Minibinder substitutions against a DUF4170 domain-containing protein

The surface covered by the binder was a patch of largely hydrophobic strands, bordered by loops carrying several acidic residues. It belonged to our target, a DUF4170 domain-containing protein from Roseivivax marinus.

Target sequence: MQDLHLVFGGELVTPERDEFKDPSDLHVVGVFPTREAGREAWAEWAQKTVDNAHMRYFLVPLGDRVGSGAASA

Starting binder, 87 residues: SILKEVIDTLKKIVEKAEELGGVDTSEFKRKVEEAERKRASKKELLILLLDAFYFLAEVYNENKDHAEEVMELANKAVELHRRLKAN

Structure prediction before any mutation:
């Protein structure tokens, strides 16, 4: 059984750093039971926002102990 | 209200985790109870919903025989995050 995967994105302070401008204003795309389903969703939204250098999407496996890592990315 | 609906769902997540077992619920339960007591803002609840996804993943990993029930709660939390953010 694979871990759950979370796909989310948001506006970064700067494209060079994974620091969100507003962690309360993230786009949660979904939770997925496989990495492959999550990767497909991630790729779709990354492509939709490719023209905005400040928008970044992430695919995070939720089986690792990252605490609130998604919110503080 | 959407805020009450979010709190109620977070409480259901804690209740399901307690029913299924295998996960320490104390820290997340405390956060949910505090959010209800202080009448947490839209922004605070959006952040708490992010914490809920990590908590649900723990529940999922310890209770793979109940994966569908946990996924249902995860999908509800996604819906509420979207609705709360839009509101």
């Amino acid at each position: 059984m694979q871990d759950l995967h979370l796909v989310f994105g948001g506006e970064l302070v700067t494209p060079e750093r994974d620091e969100f401008k507003d962690p309360s204003d993230l786009h949660v795309v979904g939770v997925f039971p496989t990495r492959e389903a999550g990767r497909e969703a991630w790729a779709e939204w990354a492509q939709k926002t490719v023209d905005n250098a400040h928008m970044r999407y992430f695919l995070v496996p939720l089986g690792d102990r990252v605490g609130s890592g998604a919110a503080s990315a | 209200s959407i805020l009450k609906e979010v709190i109620d769902t977070l409480k259901k997540i804690v209740e399901k985790a307690e029913e299924l077992g295998g996960v320490d619920t104390s820290e997340f339960k405390r956060k949910v109870e505090e959010a209800e007591r202080k009448r947490a803002s839209k922004k605070e609840l959006l952040i708490l919903l992010l914490d809920a996804f990590y908590f649900l993943a723990e529940v999922y990993n310890e209770n793979k025989d109940h994966a569908e029930e946990v996924m249902e709660l995860a999908n509800k939390a996604v819906e509420l995050h979207r609705r709360l953010k839009a509101n």

The binder laid its third and fourth helices across the target's Leu6, Val28 and Val31, reaching the loop around Ser24 on one side and Leu4 and Leu62 on the other. All structures and changes in binding here came from computation, with nothing measured. Every substitution was in the binder, and each mutant was built from the running best and compared with it.

1. We begin with I47L+L50F, both in helix 3. Ile47 had rested on the target's Ser24, while Leu50 only grazed Pro23, Leu26 and Val28. The predicted effect was strongly positive, and this mutant became the running best. Leu47 added the target's Pro23, and Phe50 settled against Leu6, Phe8, Leu26 and Val28. The ring probably filled a hydrophobic space that leucine had left open, though this pair alone could not apportion the credit.

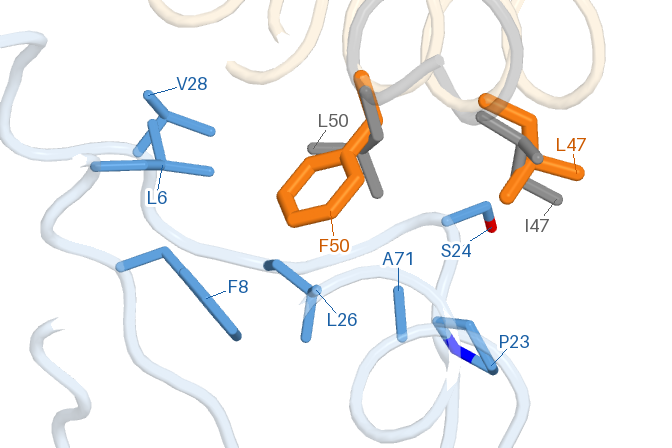
I47L+L50F near the target's Leu6, Phe8, Pro23, Ser24, Leu26 and Val28, with old side chains gray, new ones orange and target residues blue. Dashes in these pictures mark polar contacts in a single prediction; the description keeps to bonds found in a majority of the models.

2. V78L lengthened a helix 4 side chain that lay on the target's Val28 and Gly30. Its predicted effect was strongly negative. Leucine touched the same two residues, so the contacts offered no explanation. Perhaps the helix sat too close to this strand to accommodate a larger group.

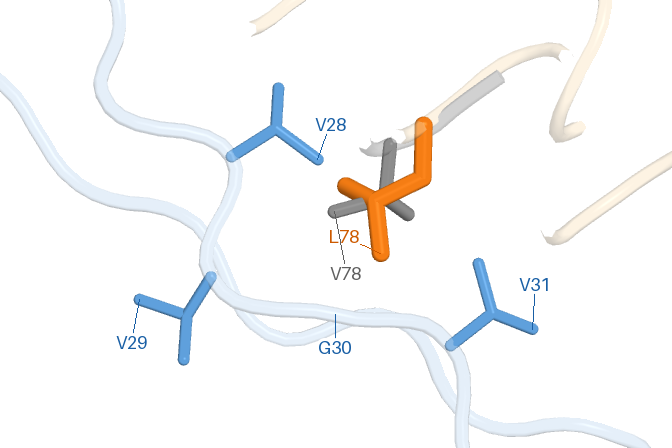
V78L beside the target's Val28, Val29, Gly30 and Val31.

3. R82Q replaced a helix 4 arginine that had no lasting contact with the target. The predicted effect was positive, and the substitution was carried forward. Gln82 hydrogen-bonded to the backbone of the target's Val28 and Val29, and the binder's Phe50 and Tyr54 picked up the target's Gly69. An amide suits exposed backbone, but the benefit may have come simply from removing a long, charged side chain.

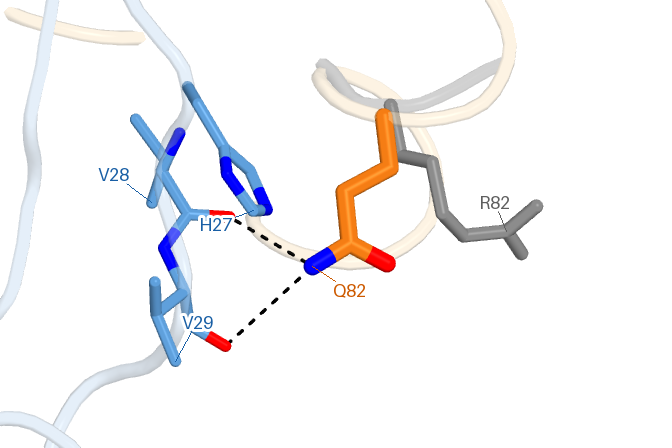
R82Q with the target's His27, Val28 and Val29.

4. F50G removed the ring that touched the target's Leu6, Phe8, Leu26, Val28, Gly69 and Ala70. Here the predicted effect was large and negative. Glycine kept none of those contacts, presumably leaving a hollow in the hydrophobic core of the interface.

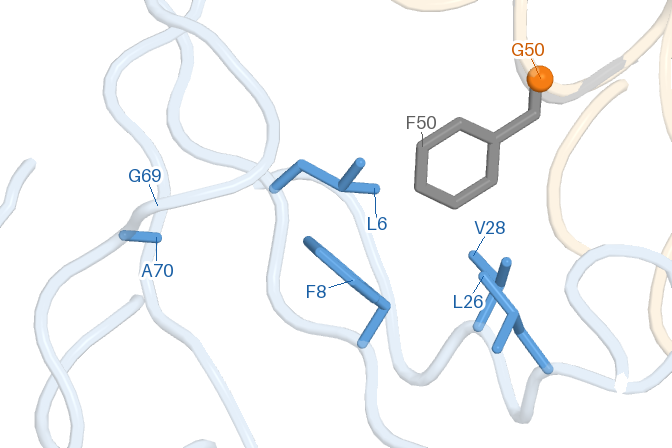
F50G among the target's Leu6, Phe8, Leu26, Val28, Gly69 and Ala70.

5. A57G took away the helix 3 methyl group that met the target's Leu4 and Leu62. The predicted effect was positive, making this the new running best. Gly57 just brushed Leu62. The binder's Met71 gained the target's Phe32 and Pro33, while contacts with Gly69 and Ala70 disappeared. Losing the methyl may have let the binder settle differently, although the contacts left the cause uncertain.

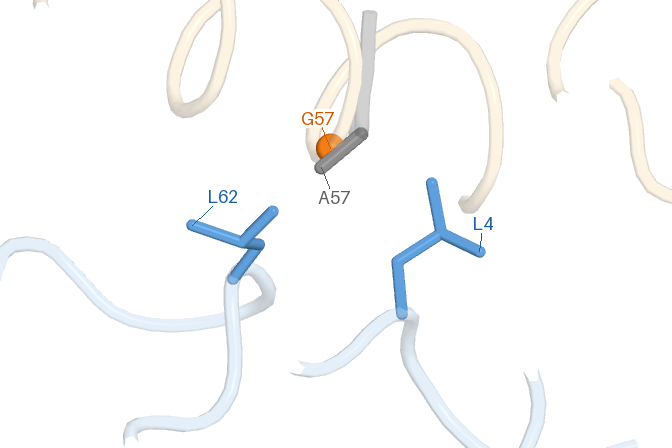
A57G next to the target's Leu4 and Leu62.

6. G57E+Y60F changed that glycine, with its faint touch on the target's Leu62, and a tyrosine lying on Leu4. The pair had a strongly negative predicted effect. Phe60 still met the target's Leu4. Glu57 contacted Leu62 and Gly63 and hydrogen-bonded to the Leu4 backbone, but brought its negative charge close to Asp3. Repulsion and crowding were plausible causes, though the lost tyrosine hydroxyl could also have mattered.

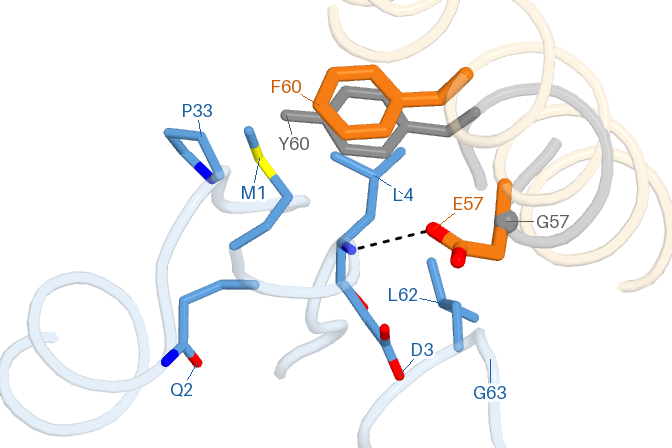
G57E+Y60F near the target's Asp3, Leu4, Leu62 and Gly63.

7. L47I restored the original isoleucine where leucine touched the target's Pro23 and Ser24. The predicted effect was neutral, so Leu47 stayed. Isoleucine kept only Ser24. The Pro23 contact therefore seemed dispensable, pointing to L50F as the main source of the first mutant's gain.

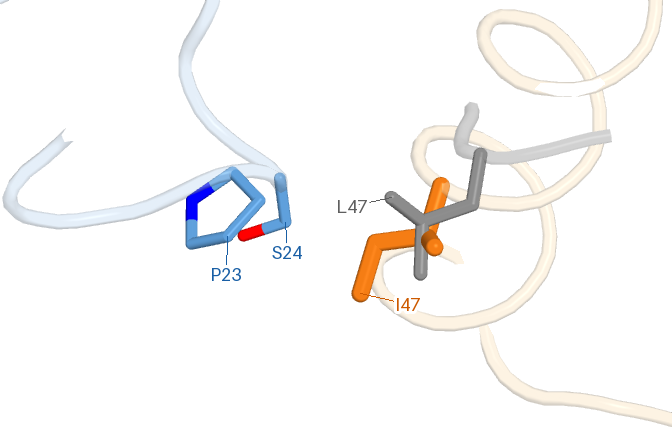
L47I against the target's Pro23 and Ser24.

8. K64R altered a binder loop lysine that had touched the target's Met1 at the start but no longer held any steady contact. Predicted binding was essentially unchanged. Arg64 reached Met1 and the binder's Asn61 hydrogen-bonded to the target's Asp3, while the binder's Met71 lost Phe32 and Pro33. These gains and losses may have offset each other.

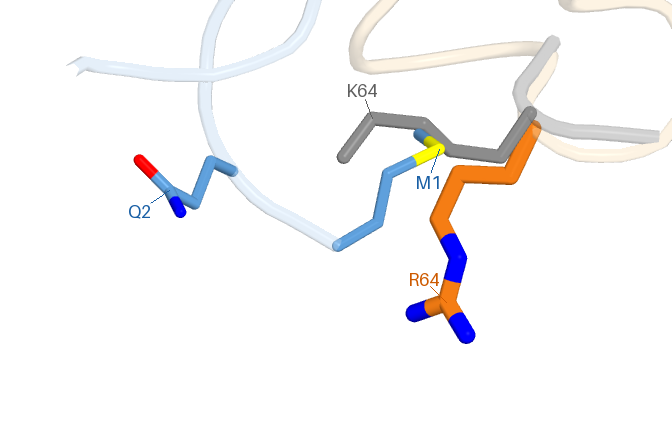
K64R by the target's Met1 and Gln2.

9. K64L+Q82M replaced the same free lysine and the glutamine bonded to the backbone of the target's Val28 and Val29. Together they had a negligible predicted effect. Leu64 touched the target's Met1, and Met82 found no stable partner. Unless one substitution masked the other, the glutamine's hydrogen bonds were worth little.

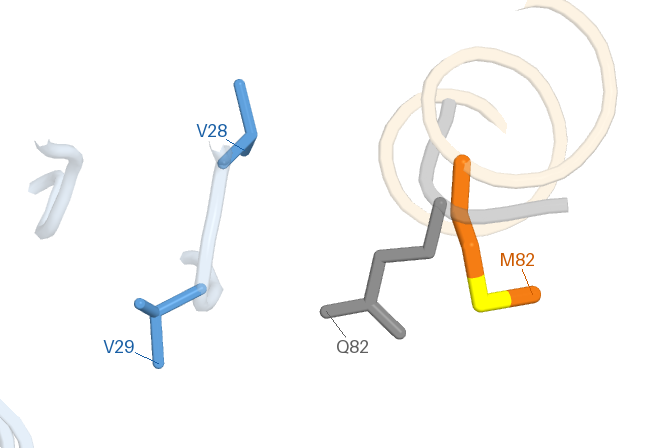
Q82M alongside the target's Val28 and Val29.

10. Q82S changed only that glutamine, the partner of the target's Val28 and Val29 backbone. The predicted effect was again neutral. Serine made no lasting contact, although the binder's Asn75 and Lys85 formed bonds to the target backbone at Val31 and Leu26, respectively. With glutamine, methionine and serine all tolerated, the earlier gain likely reflected the removal of arginine.

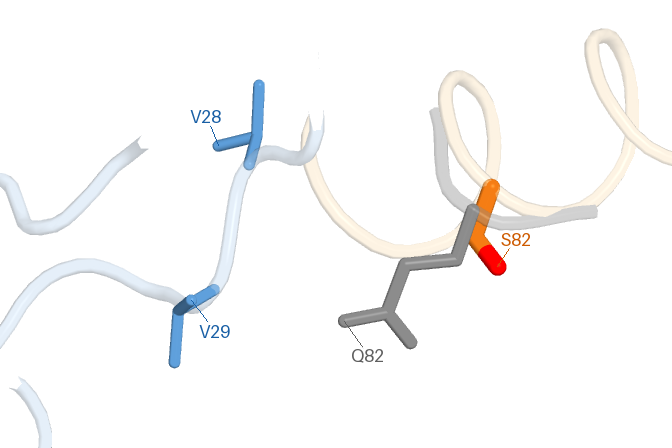
Q82S facing the target's Val28 and Val29.

11. K64F put an aromatic ring in place of the unengaged loop lysine. No appreciable effect was predicted. Phe64 lay on the target's Met1, and the binder's Met71 again let go of Phe32 and Pro33. A chain end is often mobile, which may be why covering it brought so little.

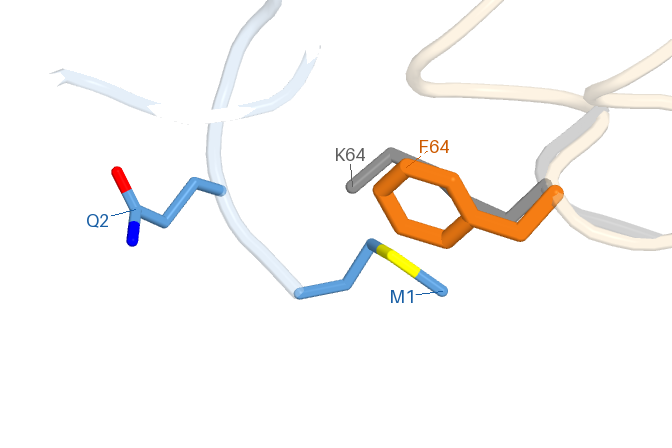
K64F near the target's Met1 and Gln2.

12. F50M+K85M replaced the ring on the target's Leu6, Phe8, Leu26 and Val28, along with a helix 4 lysine that touched Leu26 and formed a salt bridge with Asp25. The predicted effect came out neutral. Met50 kept all but Leu6, and Met85 touched Asp25 without the charge pairing. Methionine apparently supplied enough hydrophobic bulk at 50, and the salt bridge seemed optional.

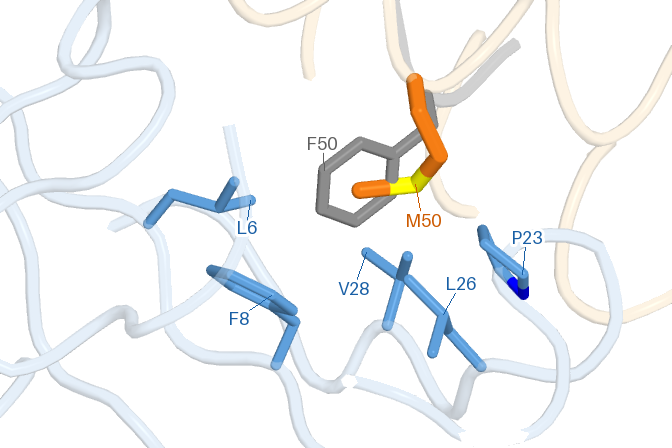
F50M with the target's Leu6, Phe8, Pro23, Leu26 and Val28.

13. K64E+K85A removed two positive charges, one without a partner and one paired with the target's Asp25. Predicted binding stayed about level. Glu64 touched the target's Met1, and Ala85 scarcely reached Leu26. Salt bridges at the rim of an interface compete with water, which could explain why this one was not missed.

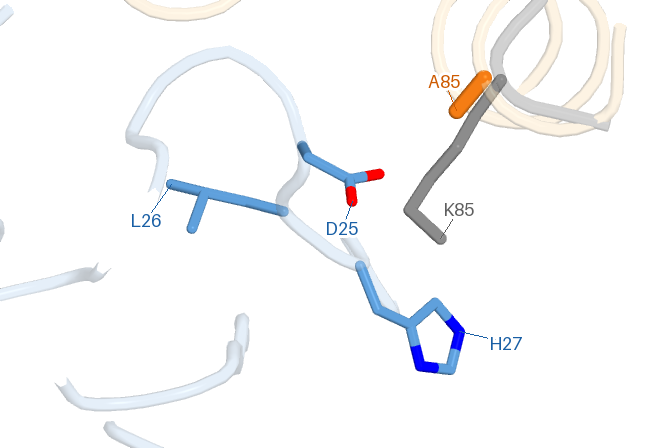
K85A beside the target's Asp25, Leu26 and His27.

14. F53Y+K64E combined the loop glutamate, in place of the free lysine, with a hydroxyl on the helix 3 ring that met the target's Leu6, Val28, Val31 and Leu62. This time the predicted effect was negative. Tyr53 kept all four neighbors, and Glu64 touched the target's Met1. Since K64E had been tolerated in the previous pair, suspicion fell on placing a polar hydroxyl among hydrophobic side chains, though F53Y was never tested alone.

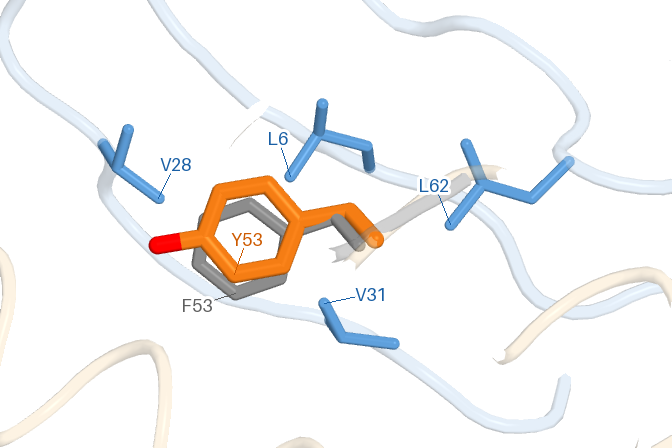
F53Y among the target's Leu6, Val28, Val31 and Leu62.

15. K85W exchanged the lysine on the target's Asp25 and Leu26 for tryptophan. The predicted effect was negligible. Trp85 hydrogen-bonded to the target's Asp25 and the Leu26 backbone and also reached His27, while the binder's Phe50 lost Leu6. Extra contacts at this edge evidently brought no net benefit.

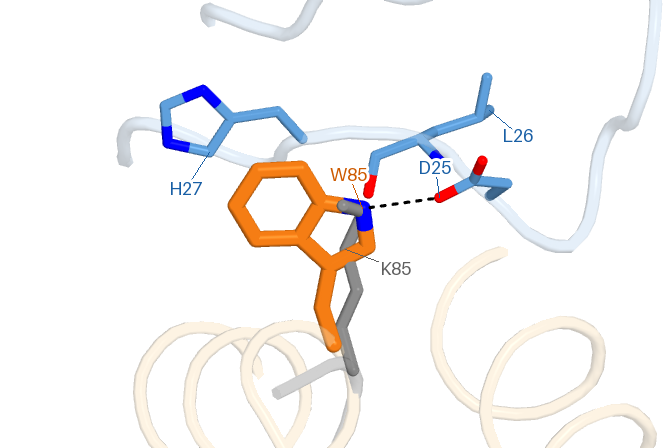
K85W with the target's Asp25, Leu26 and His27.

16. F50M, on its own, replaced the ring contacting the target's Leu6, Phe8, Leu26 and Val28. Its predicted effect was neutral. Met50 held only Leu26 and Val28, yet that seemed sufficient. An aromatic ring was apparently unnecessary, and methionine's length and flexibility may have let it fit better than the starting leucine.

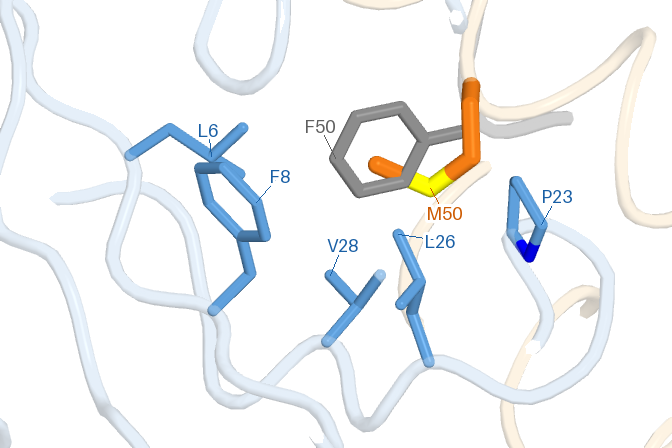
F50M near the target's Leu6, Phe8, Pro23, Leu26 and Val28.

17. K85Y placed tyrosine where lysine paired with the target's Asp25 and touched Leu26. The prediction showed no real change. Tyr85 lay against both residues and His27, without the salt bridge, consistent with a position indifferent to side-chain size and charge.

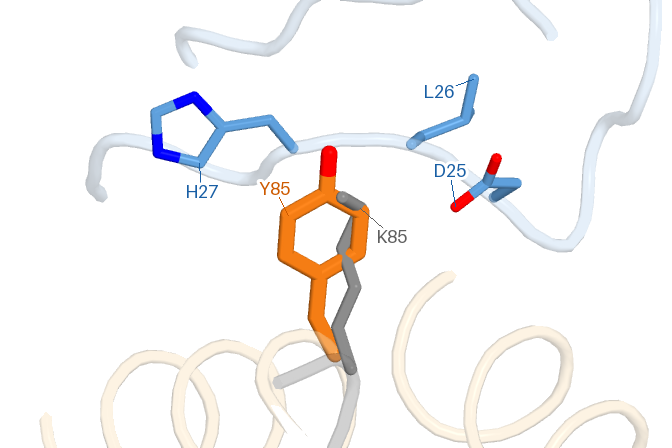
K85Y alongside the target's Asp25, Leu26 and His27.

The best design overall was mutant 5, carrying I47L+L50F+A57G+R82Q. Its predicted binding was far better than that of the starting binder, and its interface was modelled with confidence.

Final binder: SILKEVIDTLKKIVEKAEELGGVDTSEFKRKVEEAERKRASKKELLLLLFDAFYFLGEVYNENKDHAEEVMELANKAVELHQRLKAN

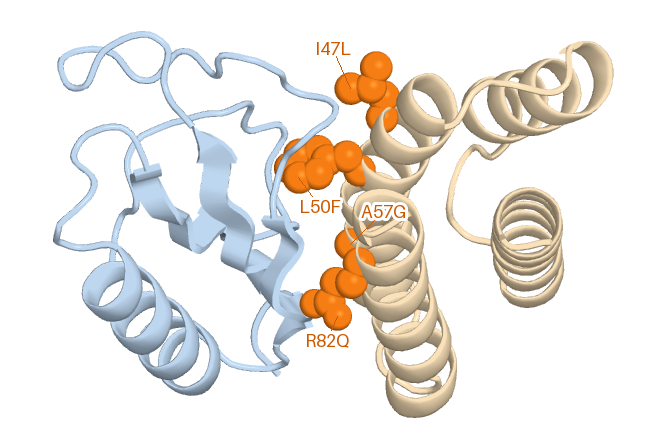
The whole final complex, with the target pale blue, the binder pale orange and side chains that differ from the start as orange spheres.

So what did this target want from a binder? The predictions favored hydrophobic cover for its Leu6, Phe8, Leu26, Val28 and Val31, supplied by phenylalanine or methionine at binder position 50 and phenylalanine at 53. They preferred compact residues nearby: valine at 78, over the target's Val28 and Gly30, and glycine at 57, near Leu62. The binder's Tyr60, Met71, Ala74 and His81 completed the modelled interface but were never varied alone.

The binder's edges were more permissive, accepting leucine or isoleucine at 47, glutamine, serine or methionine at 82, and a wide range at 64 and 85. The predictions argued against emptying position 50, enlarging 78 to leucine and keeping arginine at 82. Less certainly, because these came in pairs, they also disfavored a hydroxyl at 53 and an acidic side chain at 57, close to the target's Asp3.